The starting design is an 87-residue minibinder set against a RidA family protein from Halobacteria. Its fourth strand pairs with a strand at the target's C-terminal end, its first two strands lie across an acidic helix, and its first helix and loops add contacts around the edges. The structures here are modeled, so every effect on binding is a prediction rather than a measurement.

Target: MRKEIINPETGDWAEHEVAYAEGVAVQLPGAKRVFLSGIVAEGETIEAQTRSTLEYIEGLLSEYGGGMEDVVRVRVFISRPQMDEETLETVHDVRNEFFLREHLPASTLVEVEDLVDDDYMIEIDADAVIPEEGWETEQV

Starting design: SEEKLRELERRARRVARERGYNDVVQLRAPEPVRGGSFGRRYDDPNAPRPYILIFYDISSETKLVFIYNEQTGVLTLSTRKVKITLN

Predicted complex (target, then binder):
Amino acid sequence: MRKEIINPETGDWAEHEVAYAEGVAVQLPGAKRVFLSGIVAEGETIEAQTRSTLEYIEGLLSEYGGGMEDVVRVRVFISRPQMDEETLETVHDVRNEFFLREHLPASTLVEVEDLVDDDYMIEIDADAVIPEEGWETEQV
Amino acid sequence: SEEKLRELERRARRVARERGYNDVVQLRAPEPVRGGSFGRRYDDPNAPRPYILIFYDISSETKLVFIYNEQTGVLTLSTRKVKITLN
Repeated sequence: MRKEIINPETGDWAEHEVAYAEGVAVQLPGAKRVFLSGIVAEGETIEAQTRSTLEYIEGLLSEYGGGMEDVVRVRVFISRPQMDEETLETVHDVRNEFFLREHLPASTLVEVEDLVDDDYMIEIDADAVIPEEGWETEQV
Repeated sequence: SEEKLRELERRARRVARERGYNDVVQLRAPEPVRGGSFGRRYDDPNAPRPYILIFYDISSETKLVFIYNEQTGVLTLSTRKVKITLN
């Protein structure tokens, strides 16, 4: 069993090393288990932030040989000032662009008082299981 | 840049056709986005960022992932059979 750190030094916060990575991958027999930290993204609306956050997650998984079809669980945190029925519908509509019916993940969605930075309305983490077999890679 | 992404999309579609993937749709054109985990992500304009393009070939039920490394100029194609129902 081998542990791989995803983006361990993405930078220093206030000249201090942070105590976490952007994710962790664990190589097991037959599969790689991936645990991502909570991700946020820039955007003027919760729709834009949701889409960009999920695109970022998809990009990370793609670099490690996976995709959104390999996500088994997400946790979604929406700040209280943003929460209403329209917001919830918008977030689910965007999520449906990324999580298709054959590969739906388990999900926890909660309203929180606030996120760490006021600029962000939504934060998402994802756990994935990436099968070892099935990928073929070539330089083109 | 936006121009580079369009060039890579054309190149990726040409490669897909050459490999016999003739019924492709682009699922998304994921781009490196500004963001990440709180407190660890800097938007460094000089940091290397891969270009990642994702297609699905409907007839063969194959996902195609192109990754371009801007520092080396290398483009790779990874494929996997995945059943997806598109509406």

The starting design is our first running best, and each new design is built on the running best and compared with it. Changed residues are always the binder's; the residues they touch are the target's.

Would Arg19→Gln, Arg34→Lys and Thr79→Val help or hurt the interaction? Arg19, in the first helix, forms a salt bridge with Glu138; loop residue Arg34 grazes Ala41 and Glu42; and Thr79, in the fourth strand, pairs backbones with Glu136.

Result: Hurt, by prediction. Gln19 and Val79 hold no steady contact, and Lys34 remains peripheral. Losing both the salt bridge and the pairing probably loosens the grip on the target's terminal strand.

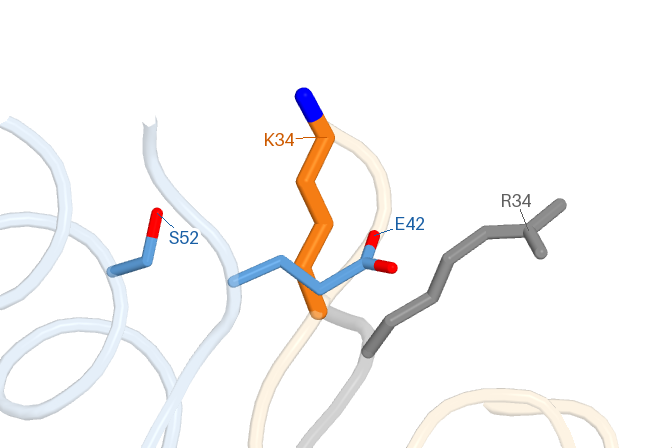
Arg34→Lys near target Glu42 and Ser52, with the old side chain gray, the new one orange and target residues blue. The close-ups each come from a single predicted structure, whose polar contacts are dashed; the text follows the consensus of the predictions, so the two can differ.

How would you evaluate the effect of Arg40→Lys, Thr79→Leu and Arg80→Ser on affinity? Loop residue Arg40 touches Asn7 and Glu22, and Thr79 pairs with Glu136. Its neighbor Arg80 forms salt bridges with Glu69 and Asp70 and rests against Pro131, Gly134 and Trp135.

Result: Predicted affinity falls sharply. No reliable arrangement of the complex emerges, so contacts cannot explain the drop, though serine lacks arginine's reach and charge.

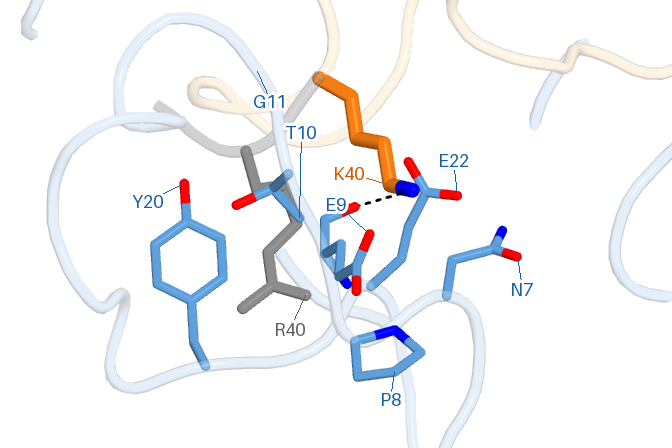
Arg40→Lys near target Asn7, Tyr20 and Glu22.

Could you tell me whether Pro32→Tyr and Thr85→Ser make a weaker binder? Pro32, in the first strand, has no steady contact, while Thr85, in the tail, hydrogen-bonds to Glu102.

Result: Not weaker; predicted stronger, in fact, and both changes enter the running best. Tyr32 lies against Tyr56, Gly59, Leu60 and Glu63, adding hydrogen bonds, while Ser85 keeps the hold on Glu102. The likely gain is a ring covering the helix where glycine leaves room.

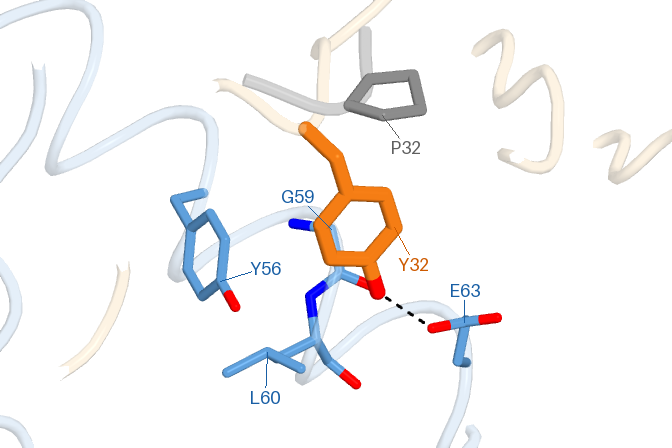
Pro32→Tyr with target Tyr56, Gly59, Leu60 and Glu63.

Is the variant with Val65→Arg and Val74→Glu a weaker or stronger partner? Val65, in the third strand, touches Trp135, and Val74, in the fourth, touches Gln139.

Result: Much weaker, the prediction suggests. Arg65 keeps Trp135 and adds Ser62 and Gly66, and Glu74 hydrogen-bonds to Gln139, so the local contacts do not explain it. Farther away, binder Arg28 and Pro30 lose packing against the acidic helix.

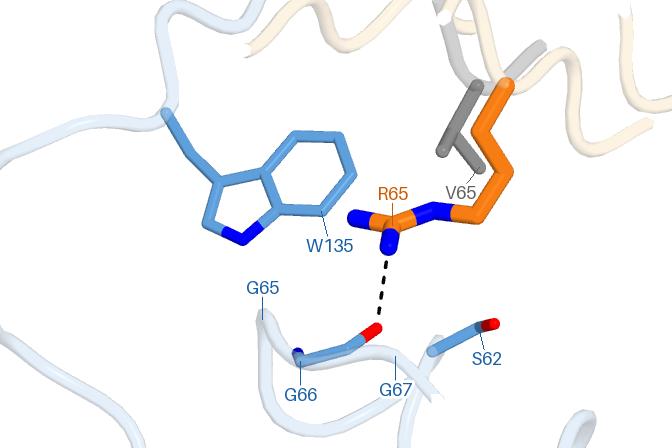
Val65→Arg near target Ser62, Gly66 and Trp135.

Is the variant with Arg34→Gln, Leu75→Lys and Thr79→Val worth pursuing? Arg34 skims Ala41 and Glu42. In the fourth strand, Leu75 both pairs with and leans on Val140, and Thr79 pairs with Glu136.

Result: No, it is predicted to bind far worse. Gln34 gains a backbone bond to Glu42, but Lys75 and Val79 disengage, suggesting that the strand pairing frays at both ends.

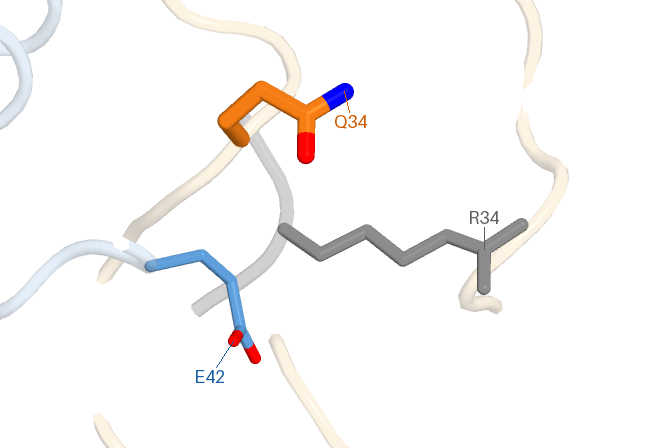
Arg34→Gln beside target Glu42.

Would Arg28→Lys, Val33→Thr and Val74→Pro help or hurt? In the first strand, Arg28 forms a salt bridge with Glu58, bonds to the Glu97 backbone and touches Phe98, while Val33 meets Ser52. Val74 touches Gln139.

Result: Hurt, and badly, in the prediction. Pro74 still meets Gln139, but Lys28 and Thr33 make no lasting contact. Position 28 may need arginine's broad hydrogen-bonding tip as well as its charge.

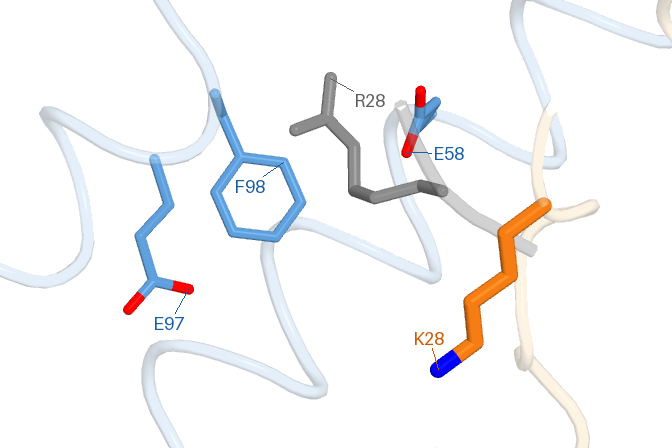
Arg28→Lys near target Glu58, Glu97 and Phe98.

What effect do Val15→Ser, Arg34→Met and Tyr42→Arg have on affinity? Val15, in the first helix, rests on Val140; in the loop, Arg34 grazes Ala41 and Glu42, and Tyr42 has no steady partner.

Result: Computed affinity decreases greatly. Ser15 and Met34 only brush the target, and Arg42 finds no partner. A thinner nonpolar contact at Val140 may contribute, as may binder Pro30 and Tyr32 losing helix contacts.

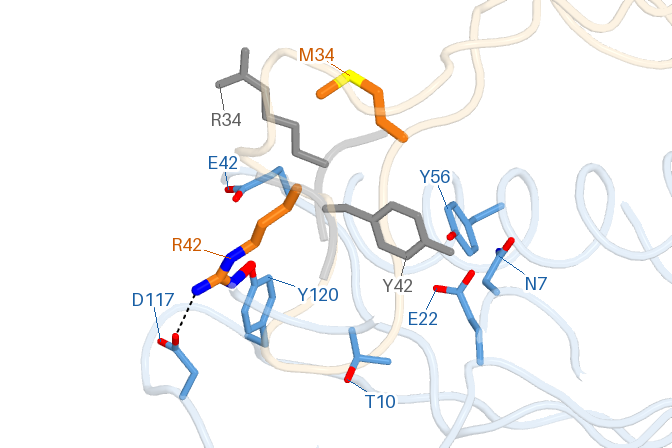
Tyr42→Arg and Arg34→Met near target Glu22, Glu42, Tyr56 and Asp117.

I wonder, do Pro30→Tyr, Phe38→Glu and Val65→Arg weaken binding? Pro30, in the first strand, rests on Glu55 and Glu58. Loop residue Phe38 lies against a patch including Val40, Val116 and Tyr120, and Val65 touches Trp135.

Result: No, predicted binding is stronger, and all three changes enter the running best. Tyr30 touches Glu55 and hydrogen-bonds to Glu58, Glu38 moves to Tyr20 and Gly38, and Arg65 spans Ser62, Gly66 and Trp135. The added polar contacts may outweigh the lost phenyl ring. Since Arg65 also appeared in a losing design, its value seems to depend on its company.

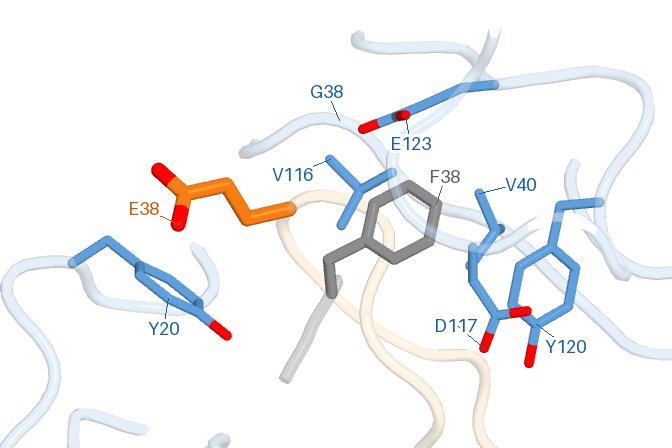
Phe38→Glu near target Tyr20, Gly38, Val40 and Tyr120.

Do Val15→Gln, Ser37→Thr and Ser78→Asn make a weaker or stronger partner? Val15 rests on Val140, and loop residue Ser37 bonds to Tyr20 and Glu22. Ser78, in the fourth strand, touches Trp135 and hydrogen-bonds to Thr137.

Result: Far weaker, as modeled. Thr37 touches the target without those hydrogen bonds, Gln15 and Asn78 lose their partners, and binder Arg19 releases Glu138. The larger amides may fit poorly beside the target's terminal strand.

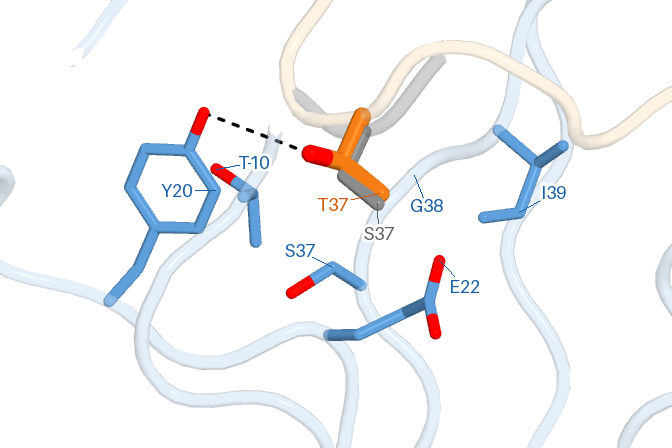
Binder Ser37→Thr near target Tyr20, Glu22 and Ser37.

Is the variant with Tyr30→Asp, Arg40→Leu and Ser78→Gly worth pursuing? Tyr30 engages Glu55 and Glu58, Arg40 now touches Trp13, and Ser78 meets Trp135 and Thr137.

Result: No, it is expected to bind far worse. The complex has no trustworthy placement, so reasons are speculative: aspartate would face acidic residues, and glycine could loosen the pairing strand.

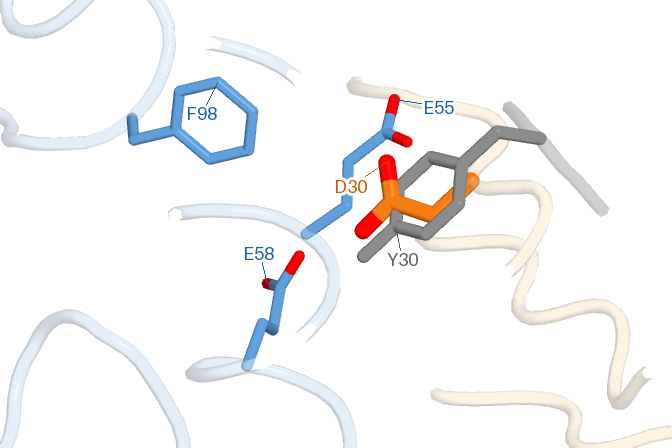
Tyr30→Asp near target Glu55, Glu58 and Phe98.

Would Arg40→Asn, Arg41→Phe and Arg80→Gln help or hurt? Arg40 touches Trp13, its loop neighbor Arg41 forms salt bridges with Glu42, Asp117 and Asp119, and Arg80 does so with Glu69 and Asp70.

Result: Hurt, by a large predicted margin. Phe41 settles against Val40 and Tyr120, but Asn40 and Gln80 hardly reach the target. The new packing apparently cannot repay the salt bridges lost on so acidic a surface.

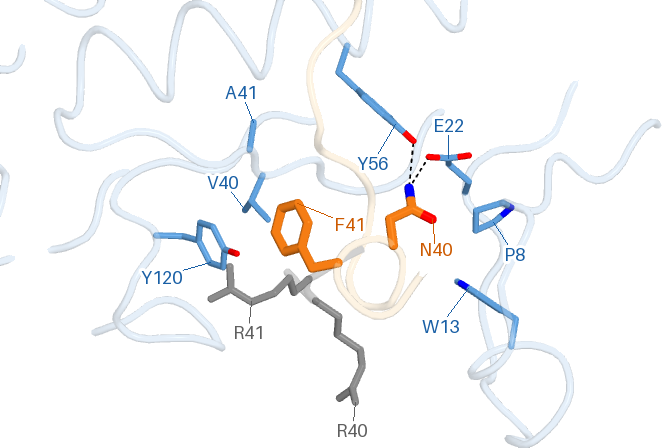
Arg41→Phe and Arg40→Asn near target Trp13, Val40 and Tyr120.

How does affinity respond to Arg28→Tyr, Arg80→His and Val82→Ala? Arg28 holds Glu58, Glu97 and Phe98, Arg80 holds Glu69 and Asp70, and Val82, in the tail, touches His103.

Result: Predicted affinity drops steeply. With no dependable model of the complex, we can only suspect that removing both arginines leaves their acidic partners unanswered.

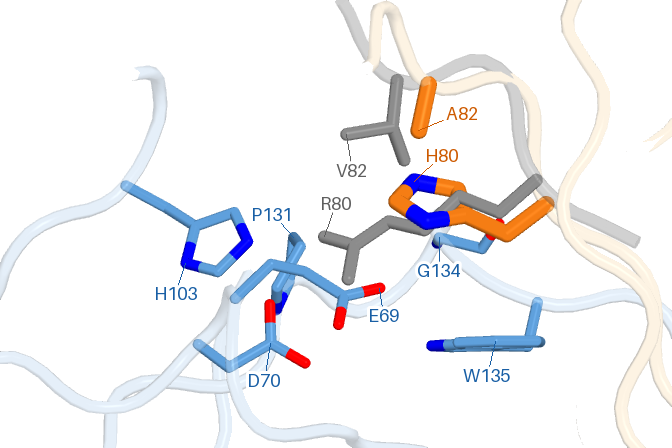
Arg80→His and Val82→Ala near target Glu69, Asp70, His103 and Trp135.

Might Arg19→Asn, Arg34→Ser and Ser78→Pro make a weaker binder? Arg19 forms its salt bridge with Glu138, Arg34 now engages Glu22 and Tyr56, and Ser78 meets Trp135 and Thr137.

Result: Yes, a much weaker one in the prediction. Asn19 and Pro78 lose contact, and Ser34 just grazes Tyr56. The shorter side chains probably fall short of their partners, and proline tends to distort a strand.

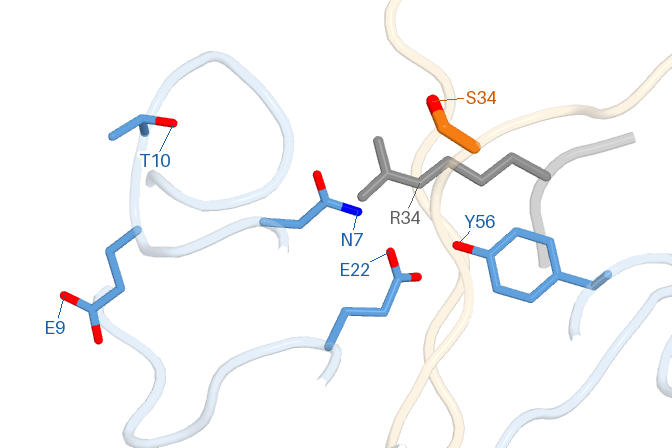
Arg34→Ser near target Asn7, Glu22 and Tyr56.

Is the variant with Glu31→Leu, Pro50→Ser and Val74→Glu a weaker or stronger partner? Glu31 and Pro50, in the first and second strands, currently have no steady contact, and Val74 touches Gln139.

Result: Stronger, the prediction suggests, and all three changes enter the running best. Leu31 and Ser50 stay out of contact, and Glu74, seen earlier in a losing design, keeps Gln139. These contacts do not explain the gain. The effect may be indirect, since binder Tyr32 now rests on Glu63 and binder Arg34 shifts to Asn7 and Glu63.

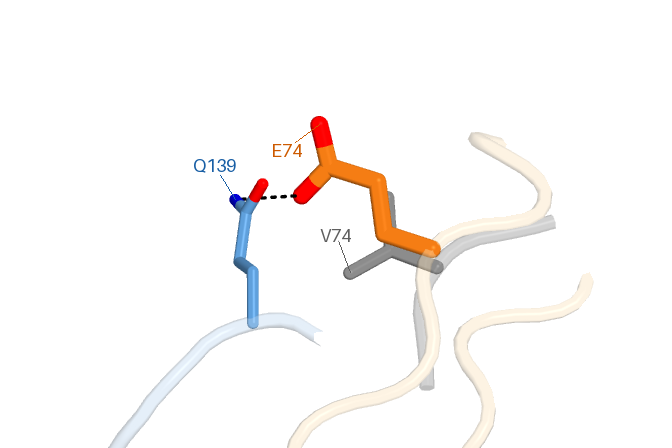
Val74→Glu beside target Gln139.

Is the variant with Arg11→Glu, Arg28→Met and Arg80→Lys worth pursuing? Arg11, in the first helix, grazes Val140. Arg28 holds Glu58, Glu97 and Phe98, and Arg80 combines its salt bridges with packing against Gly134 and Trp135.

Result: No, its computed binding is far worse. Glu11 has no steady partner, Met28 keeps only Phe98, and Lys80 keeps the salt bridges without the packing. Each arginine replacement at 28 and 80 seems to do only part of the job.

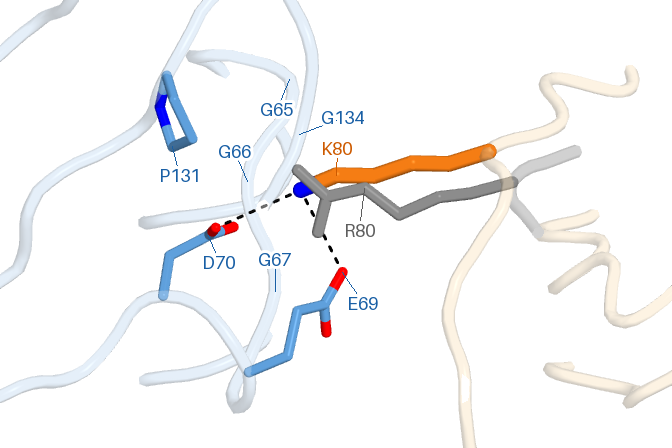
Arg80→Lys near target Glu69, Asp70, Pro131 and Gly134.

Would Arg19→Tyr, Leu75→Met and Lys81→Leu help or hurt? Arg19 holds Glu138, Leu75 pairs with Val140, and Lys81, ending the fourth strand, brushes Gly134.

Result: Hurt considerably, by prediction. None of the new residues keeps a steady contact, and binder Val15 also leaves Val140. The target's C-terminal end appears to slip free.

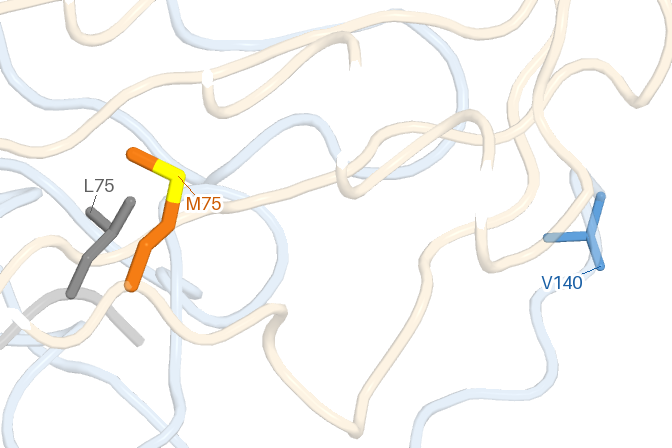
Leu75→Met near target Val140.

What do Arg28→Glu and Ser78→Thr do to affinity? Arg28 engages Glu58, Glu97 and Phe98, while Ser78 meets Trp135 and Thr137.

Result: Predicted affinity decreases sharply. Thr78 preserves serine's contacts, whereas Glu28, though still touching Phe98, brings negative charge close to Glu55 and Glu58. Repulsion in place of a salt bridge is the likeliest cause.

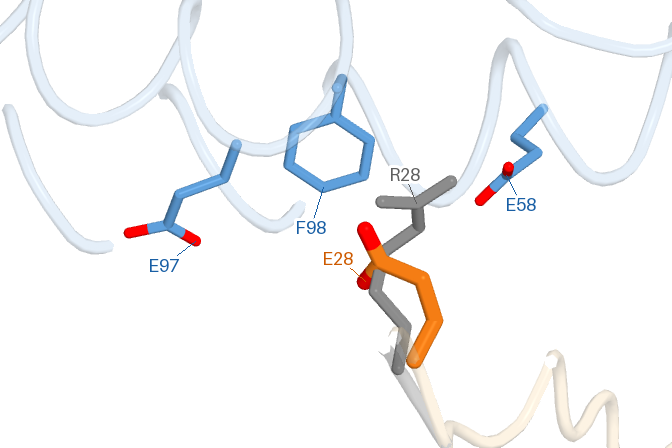
Arg28→Glu near target Glu58, Glu97 and Phe98.

Can you tell me whether Arg40→His, Thr79→Arg and Arg80→His weaken binding? Arg40 by now only skims Asp12 and Trp13, Thr79 pairs with Glu136, and Arg80 holds Glu69, Asp70, Gly134 and Trp135.

Result: Yes, predicted binding is much weaker. The binder shifts position, Arg79 loses the pairing, and both histidines make only glancing contact. Histidine, shorter and mostly neutral, is probably a poor substitute at position 80.

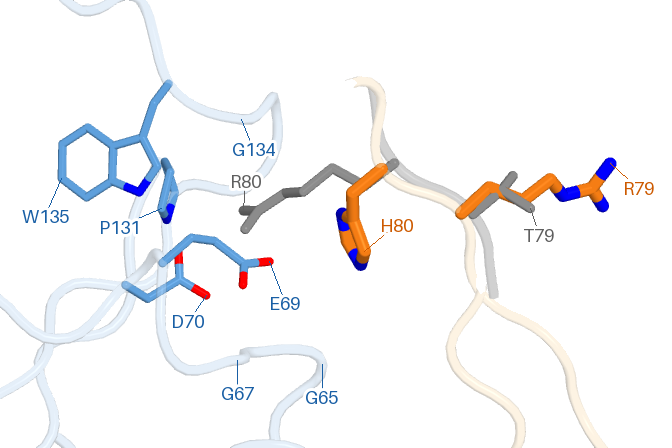
Arg80→His and Thr79→Arg near target Glu69, Asp70, Gly134 and Trp135.

Do Glu38→Arg, Arg41→Leu and Arg65→Leu make a weaker or stronger partner? Glu38 now just brushes Val40 and Tyr120, Arg41 engages Asp117 and Tyr120, and Arg65 spans Ser62, Gly66 and Trp135.

Result: Apparently neither, in the prediction, so the running best stays. Arg38 gains a salt bridge with Glu123, Leu41 disengages, and Leu65 still touches Ser62 and Trp135. One salt bridge may simply offset another.

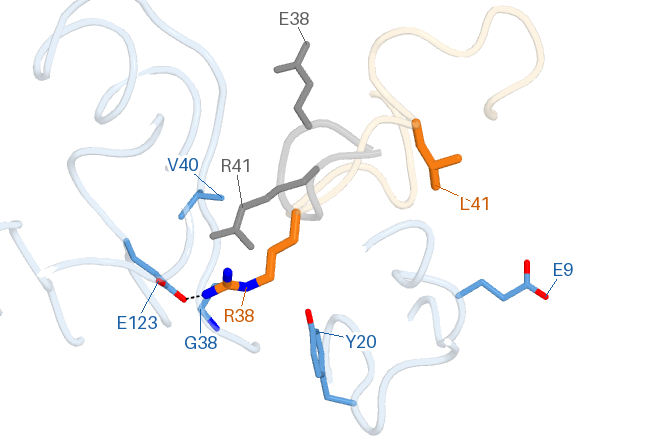
Glu38→Arg and Arg41→Leu near target Gly38, Val40 and Glu123, with the old binder laid onto the new pose.

The overall best carries Pro30→Tyr, Glu31→Leu, Pro32→Tyr, Phe38→Glu, Pro50→Ser, Val65→Arg, Val74→Glu and Thr85→Ser. It is predicted to bind far better than the start, with a confidently modeled interface.

Final design: SEEKLRELERRARRVARERGYNDVVQLRAYLYVRGGSEGRRYDDPNAPRSYILIFYDISSETKLRFIYNEQTGELTLSTRKVKISLN

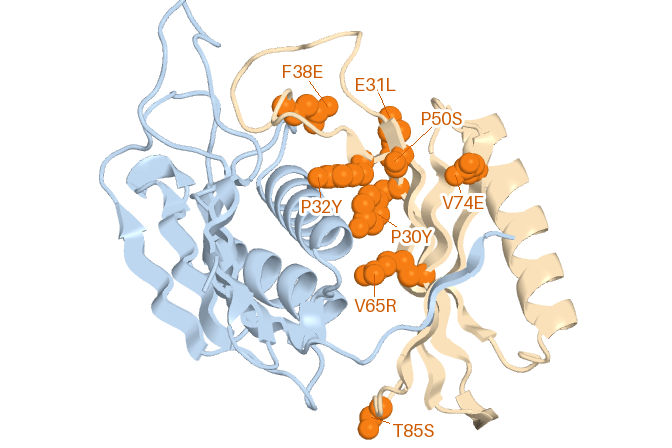
The final complex, with the target pale blue, the binder pale orange and side chains that differ from the start as orange spheres.

What does this target want from a binder? Changes always came in groups, so single positions are judged by inference. The predictions favor an intact fourth strand, with binder Leu75, Leu77 and Thr79 pairing with target Val140, Glu138 and Glu136, and a small hydroxyl side chain at 78 facing Thr137. Binder Val15 and Arg19 support this edge, with nonpolar packing against Val140 and a salt bridge to Glu138.

They also favor arginine at binder position 28, facing target Glu58, Glu97 and Phe98, and at 80, facing Glu69, Asp70 and Trp135. Every design replacing either, even with lysine, fared far worse. Tyrosines at binder positions 30 and 32 suit the acidic helix, offering both rings and hydrogen bonds, while positions 38, 41 and 65 appear more forgiving. The predictions argue against acidic side chains facing Glu55 and Glu58, against shortening the arginines at 19, 28 and 80, and against anything that disturbs the strand pairing.